# Side-chain changes in a minibinder against an anti-sigma factor antagonist

The starting design was a 68-residue minibinder that laid two helices across a mostly helical face of its target, an anti-sigma factor antagonist from Chloroflexota. All structures and binding outcomes described here were computed, and none was measured experimentally.

Target: MEMKTRLVDKVNIIDISGRLDANTVAPVAAWLEQMTTKPGCRVLVNLSETIFVDSTGLATLVQGMKRSQQHQGEIYLCGMRRSVYMTFELTRLDKAFTIFADEEHALKAFAK

Starting design: PEEEPEEERRERRWNRMLEEMIKHQEETIEEFERELERAKDEEGRELLREWIKLLEDLIEVLEKLIAQ

This is the structural model for those sequences.
Amino acid sequence: MEMKTRLVDKVNIIDISGRLDANTVAPVAAWLEQMTTKPGCRVLVNLSETIFVDSTGLATLVQGMKRSQQHQGEIYLCGMRRSVYMTFELTRLDKAFTIFADEEHALKAFAK
Amino acid sequence: PEEEPEEERRERRWNRMLEEMIKHQEETIEEFERELERAKDEEGRELLREWIKLLEDLIEVLEKLIAQ
């Protein structure tokens, strides 16, 4: 797993490559905690290079969403491959998260 | 009566959302368990077992979020 972080137009972006699972989640969870405790945070999780997510990875994203809302912020997801999106559908997390096809759409939504 | 603090209202909305998701996840597990009883293909059976485990693990974590 690799992660890259960026700041674009006041949106903190994390690009997750590979597996987001119990063995790889710790640095992502730490970064999300740091970003989502900031008042009015704007966080984008770019999953375009993510090939697999397990229950620990999903739970980490849910915790980030809860923290962002507690601080009047937002977290969006984007770029999921079909296999990863099916995991969100299976768990009904596709109904809980705001999900975009790609980063461009997510960034436009933050700008509104 | 005094208005409930906004933080407590927000927490209750979160808990209701999580409870609804858990309910749907439990229903999905039951459906997969029924399918597992019918499945004869070992690869299909393994996939169903892995999806059930994913849902069970997720429910456990979500229940802890509600308990906080």

Binder helix 1 ran from target K66 and Q69 to the region around target T91 and R92. Helix 2 lay along target S55 to Q63 and also reached target L90 and T91. Each candidate was made from, and compared with, the best design so far, called the reference.

## 1. F32I, L54F and L58Q

Binder F32 grazed target L90, binder L54 lay against target D54 and S55, and binder L58 rested on target L58 and T91. With all three replaced, predicted affinity decreased. The new phenylalanine met target D54, L58 and T87, and the glutamine kept its predecessor's partners, but the isoleucine made no stable contact. Burying a polar amide may have been costly, although the changes were not separated.

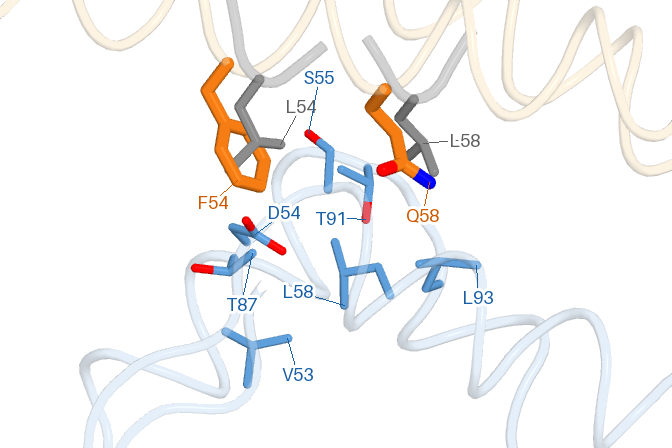
L54F and L58Q near target D54, L58, T87 and T91, with old side chains gray, new ones orange and target residues blue. Each close-up shows one of several predicted models, with close polar atoms joined by dashes; the text counts only contacts that most of the models share.

## 2. L54V

Binder L54, beside target D54 and S55, was shortened to valine. The candidate was predicted to bind more weakly and could not be placed reliably on the target. Valine's shorter reach or lower helix propensity might be responsible.

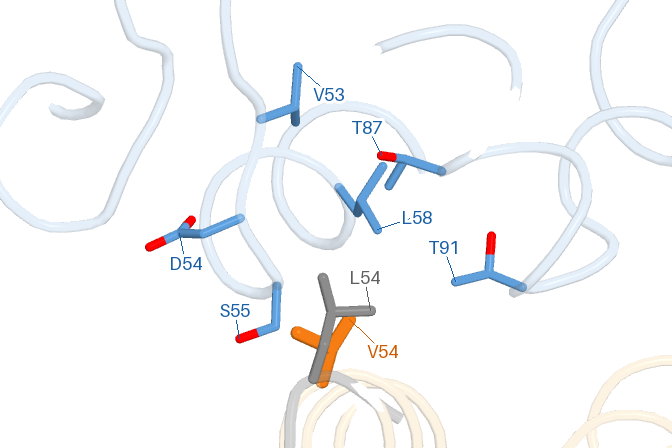
L54V with target D54, S55, L58 and T87.

## 3. L62I

Isoleucine replaced binder L62, which contacted target V62. Predicted affinity decreased. The new residue had no lasting partner, and binder E11 lost its salt bridge to target K66, despite gains elsewhere at target R92. Branching nearer the backbone probably suited this hydrophobic contact less well.

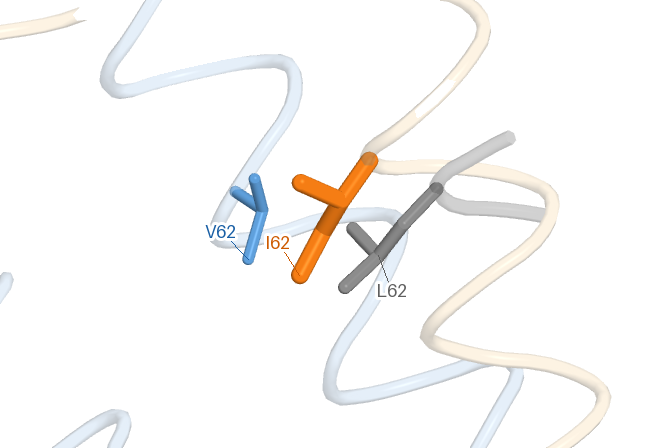
L62I with target V62.

## 4. E11M, M21L and D57S

Binder E11 formed a salt bridge with target K66, binder M21 touched target L93 and A96, and binder D57 brushed target S55. Predicted affinity was essentially unchanged. The new methionine lay against target K66 and Q70, the leucine met target R92, and the serine remained peripheral. New packing may have offset the lost charge pair.

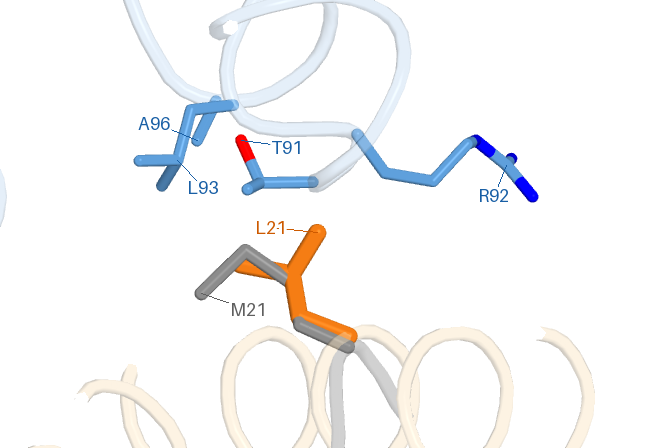
M21L with target R92, L93 and A96.

## 5. H24N, F32L and L58N

Binder H24 leaned on target R92, binder F32 skimmed target L90, and binder L58 covered target L58 and T91. Predicted affinity decreased sharply, and no reliable binding arrangement emerged. A short polar residue at the hydrophobic binder position 58 is one plausible cause.

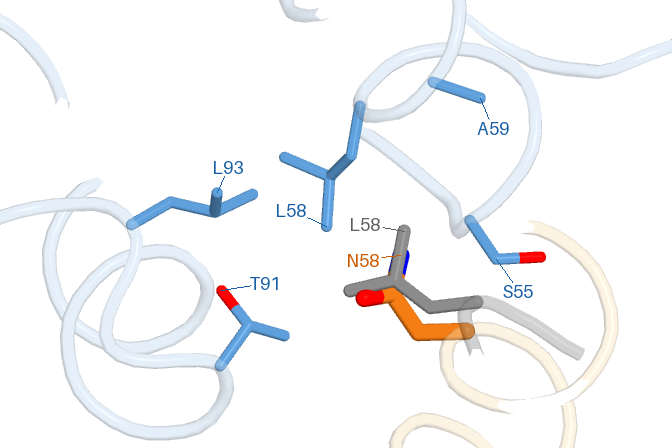
L58N with target L58, A59 and T91.

## 6. W14M, M21L and H24F

Binder W14 spanned target V62, M65, K66 and Q69; binder M21 touched target L93 and A96; and binder H24 met target R92. This candidate was predicted to bind much more tightly, and all three changes were carried forward.

The methionine retained target M65, K66 and Q69, the leucine contacted target R92 and L93, and the phenylalanine covered target T91 and R92. A nonpolar ring may suit the threonine methyl group and arginine's hydrocarbon stem, but this comparison could not apportion the gain.

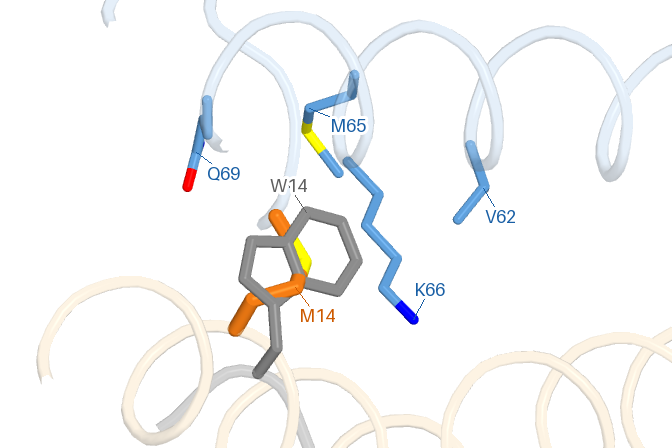
W14M with target V62, M65, K66 and Q69.

## 7. D57N

Binder D57, in marginal contact with target S55, became its neutral amide counterpart. Predicted affinity held about level, and the reference was kept. Asparagine was equally peripheral, suggesting that the charge mattered little.

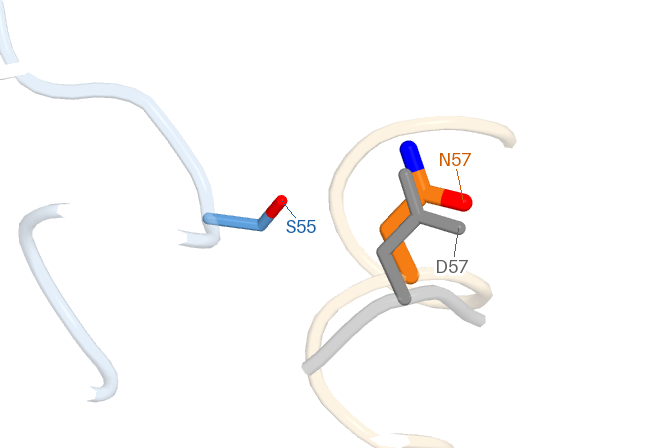
D57N with target S55.

## 8. L21F, F24R and L65T

Binder L21 and F24 together covered target T91 to L93, while binder L65 touched target Q63 and made a backbone hydrogen bond to target K66. Much weaker binding was predicted. The binder shifted, bringing the new phenylalanine to target V62, K66 and L93 and the arginine close to target K66. The threonine hydrogen-bonded to target Q63. Added bulk and repulsion between positive charges may both have contributed.

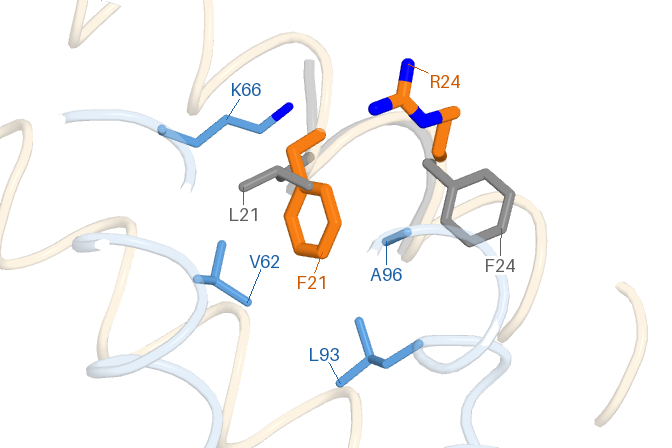
L21F and F24R with target V62, K66 and L93, the old binder superimposed on the new pose.

## 9. M14Q

Glutamine replaced binder M14, which rested on target M65, K66 and Q69. The change decreased predicted affinity. Glutamine hydrogen-bonded to target Q69 and the backbone of target K66, but left target M65, and binder M17 lost target A96. The polar bonds apparently did not repay the lost hydrophobic packing.

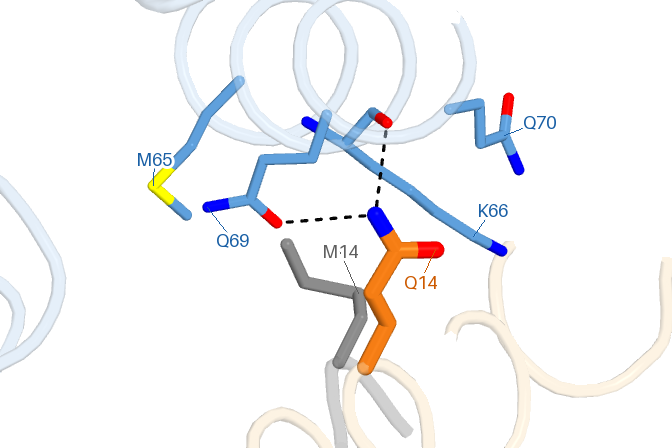
M14Q with target M65, K66 and Q69.

## 10. I66W

Binder I66, which scarcely reached target K66, was enlarged to tryptophan. The result was predicted to bind more weakly. The ring stayed just as marginal, while contacts appeared elsewhere with target Q69 and D54, so the contacts did not explain the decrease.

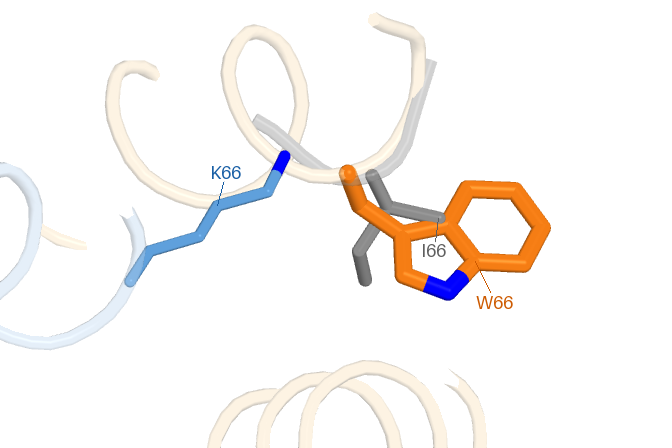
I66W with target K66.

## 11. L55S

Serine took the place of binder L55, which sat against target T91. Predicted affinity decreased. Serine held no persistent contact, and binder L58 lost target A59. The small polar side chain probably left a gap in the nonpolar packing.

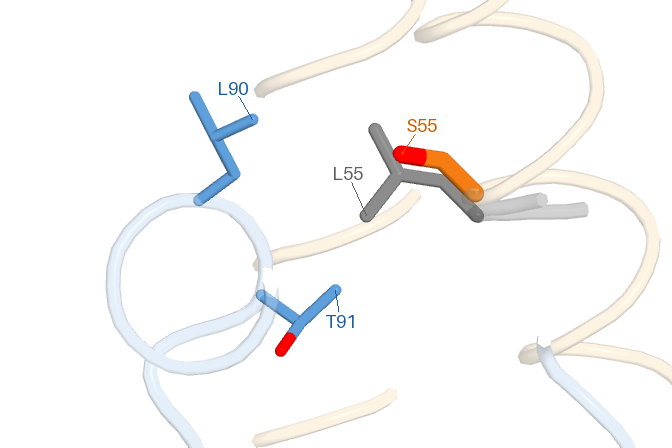
L55S with target L90 and T91.

## 12. L21V, F24Y and L54R

Binder L21 and F24 lay over target T91 to L93, and binder L54 lightly touched target S55, L58, T87 and T91. A large decrease in predicted affinity followed. The valine kept only target R92, the tyrosine traded target T91 for K95, and the arginine made a backbone hydrogen bond to target S55. Poorer coverage of target T91 and L93 may have outweighed the new contacts.

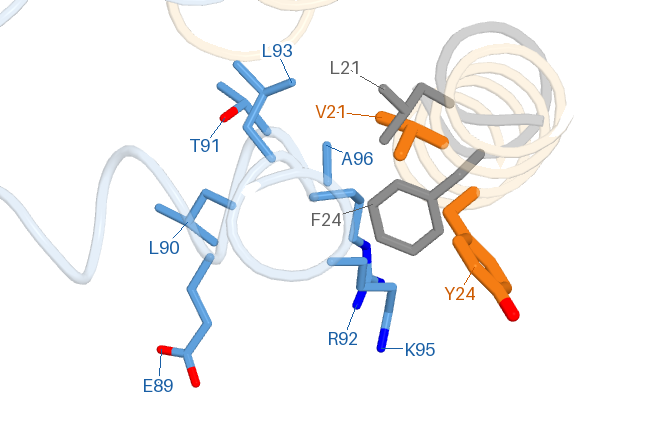
L21V and F24Y with target T91, R92, L93 and K95.

## 13. M14A, F24N and L58V

Binder M14 contacted target M65, K66 and Q69; binder F24 covered target T91 and R92; and binder L58 met target L58, A59 and T91. The candidate was predicted to bind far more weakly. Alanine retained only target K66, asparagine only target R92, and valine touched target S55 and L58. Shrinking all three likely removed too much buried surface.

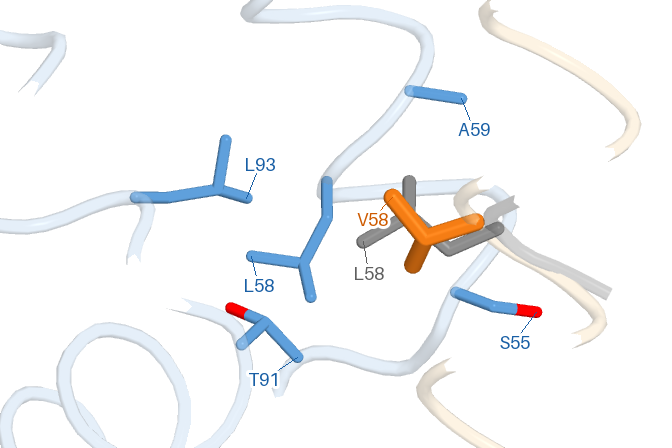
L58V with target S55, L58, A59 and T91.

## 14. F24I

Binder F24, over target T91 and R92, was changed alone to isoleucine. Predicted affinity decreased greatly. Isoleucine reached only target R92, while binder Q25 and F32 lost their packing against target T91 and L90, respectively. Hydrophobicity alone thus seemed insufficient, and the phenyl ring's shape and reach probably mattered.

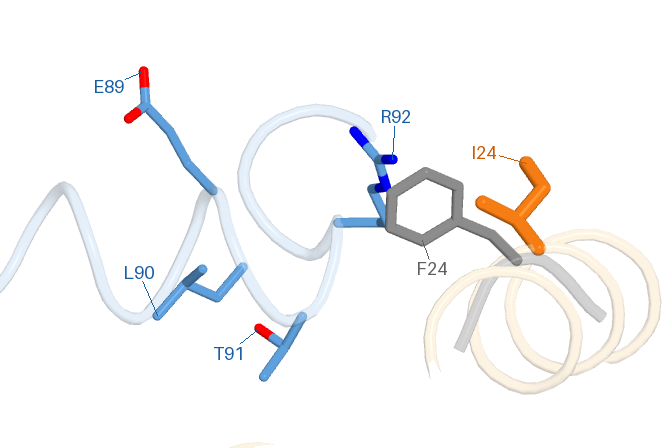
F24I with target L90, T91 and R92.

## 15. M14P, L54E and I66E

Binder M14 lay on target M65, K66 and Q69, whereas binder L54 and I66 only grazed the regions around target S55 and K66. Predicted binding was far weaker, and the complex could not be modelled with confidence. Proline may have disrupted helix 1, and glutamate may have been repelled by target D54.

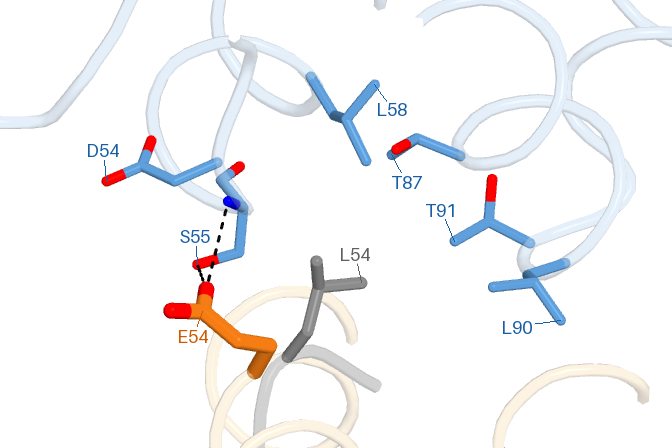
L54E with target D54, S55, L58 and T87.

## 16. L65M

Methionine replaced binder L65, which touched target Q63 and made a backbone hydrogen bond to target K66. Predicted affinity increased, and this candidate became the reference. Methionine preserved those interactions and added target A59 and V62, while binder R10 hydrogen-bonded to the backbone of target Q69. The longer, flexible chain probably reached nonpolar surface that leucine had missed.

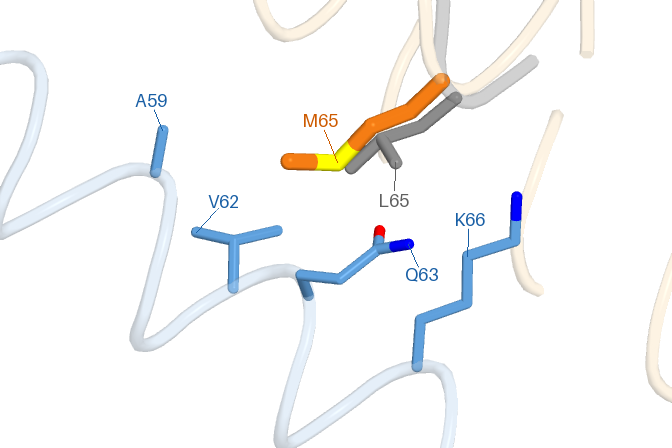
L65M with target A59, V62, Q63 and K66.

## 17. E11N, L18P and L54F

Binder E11 paired with target K66 and hydrogen-bonded to target Q70. Binder L18 brushed target V62, and binder L54 skimmed the patch around target S55. Together the changes sharply decreased predicted affinity. Phenylalanine engaged target D54, S55, L58 and T87, but neither asparagine nor proline held a contact, and binder M14 lost target K66 and Q69. Distortion of helix 1 by proline would fit these losses.

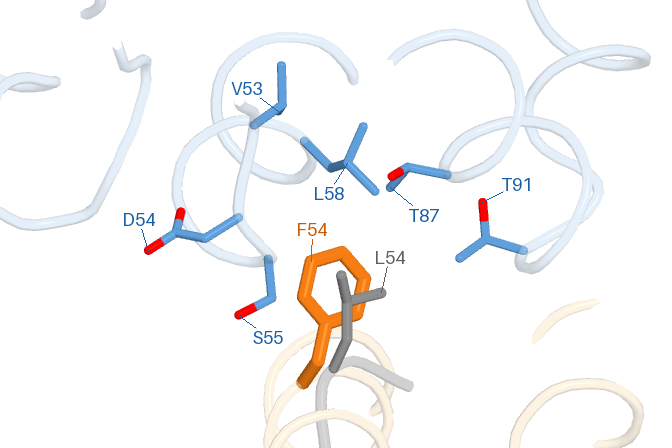
L54F with target D54, S55, L58 and T87.

## 18. D57Y

Binder D57, at the fringe of target S55, became tyrosine. This design was predicted to bind much more weakly. The ring settled on target S55 and T56, while binder R10 lost its bond to target Q69. Since smaller replacements had been tolerated, bulk may have mattered, but the contacts did not account for so large an effect.

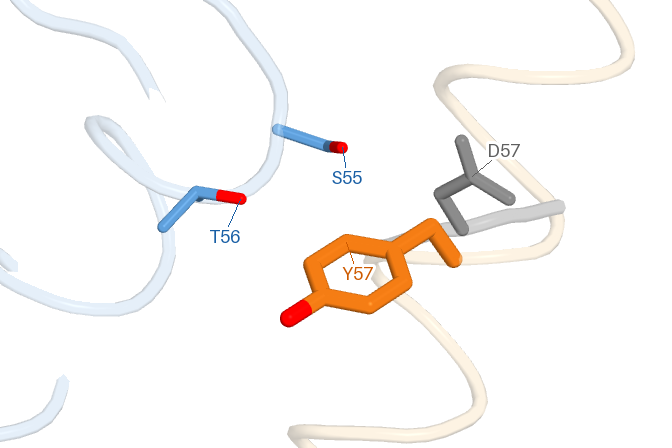
D57Y with target S55 and T56.

## 19. V61K

Lysine replaced binder V61, which rested on target A59. Tighter binding was predicted, and the change was kept. Lysine retained target A59 and extended to target S55 and T56. No salt bridge appeared, so its length probably mattered more than its charge.

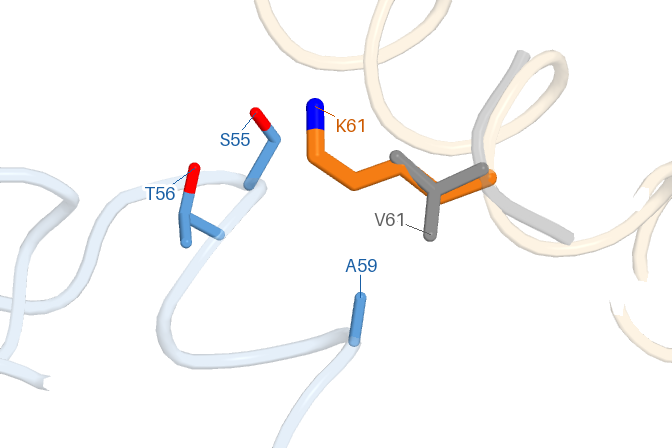
V61K with target S55, T56 and A59.

## Final design

Candidate 19 was the best overall, carrying W14M, M21L, H24F, V61K and L65M. It had a confidently modelled interface and was predicted to bind much more tightly than the start.

Final design: PEEEPEEERRERRMNRMLEELIKFQEETIEEFERELERAKDEEGRELLREWIKLLEDLIEKLEKMIAQ

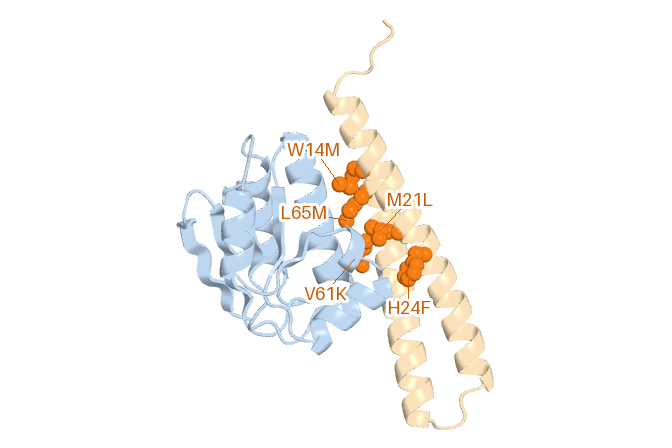
The final complex, with the target pale blue, the binder pale orange and side chains that differ from the start as orange spheres.

## What this target wants from a binder

The predictions favored nonpolar coverage of target L90 to L93. Binder F24 had the clearest support, accompanied by binder L21, F32, W51, L55 and L58, while binder Q25 hydrogen-bonded to the backbone of target T91. Along the target helix from S55 to Q69, they favored long, flexible side chains, namely methionine at binder positions 14 and 65 and lysine at 61, together with leucine at 62.

They disfavored valine at binder position 54, isoleucine at 24 or 62, polar replacements at 14 or 55, and large aromatics at the peripheral positions 57 and 66. Helix prolines, replacements of binder L58 and charges placed near like charges also accompanied weaker predicted binding, although these were tested only alongside other changes.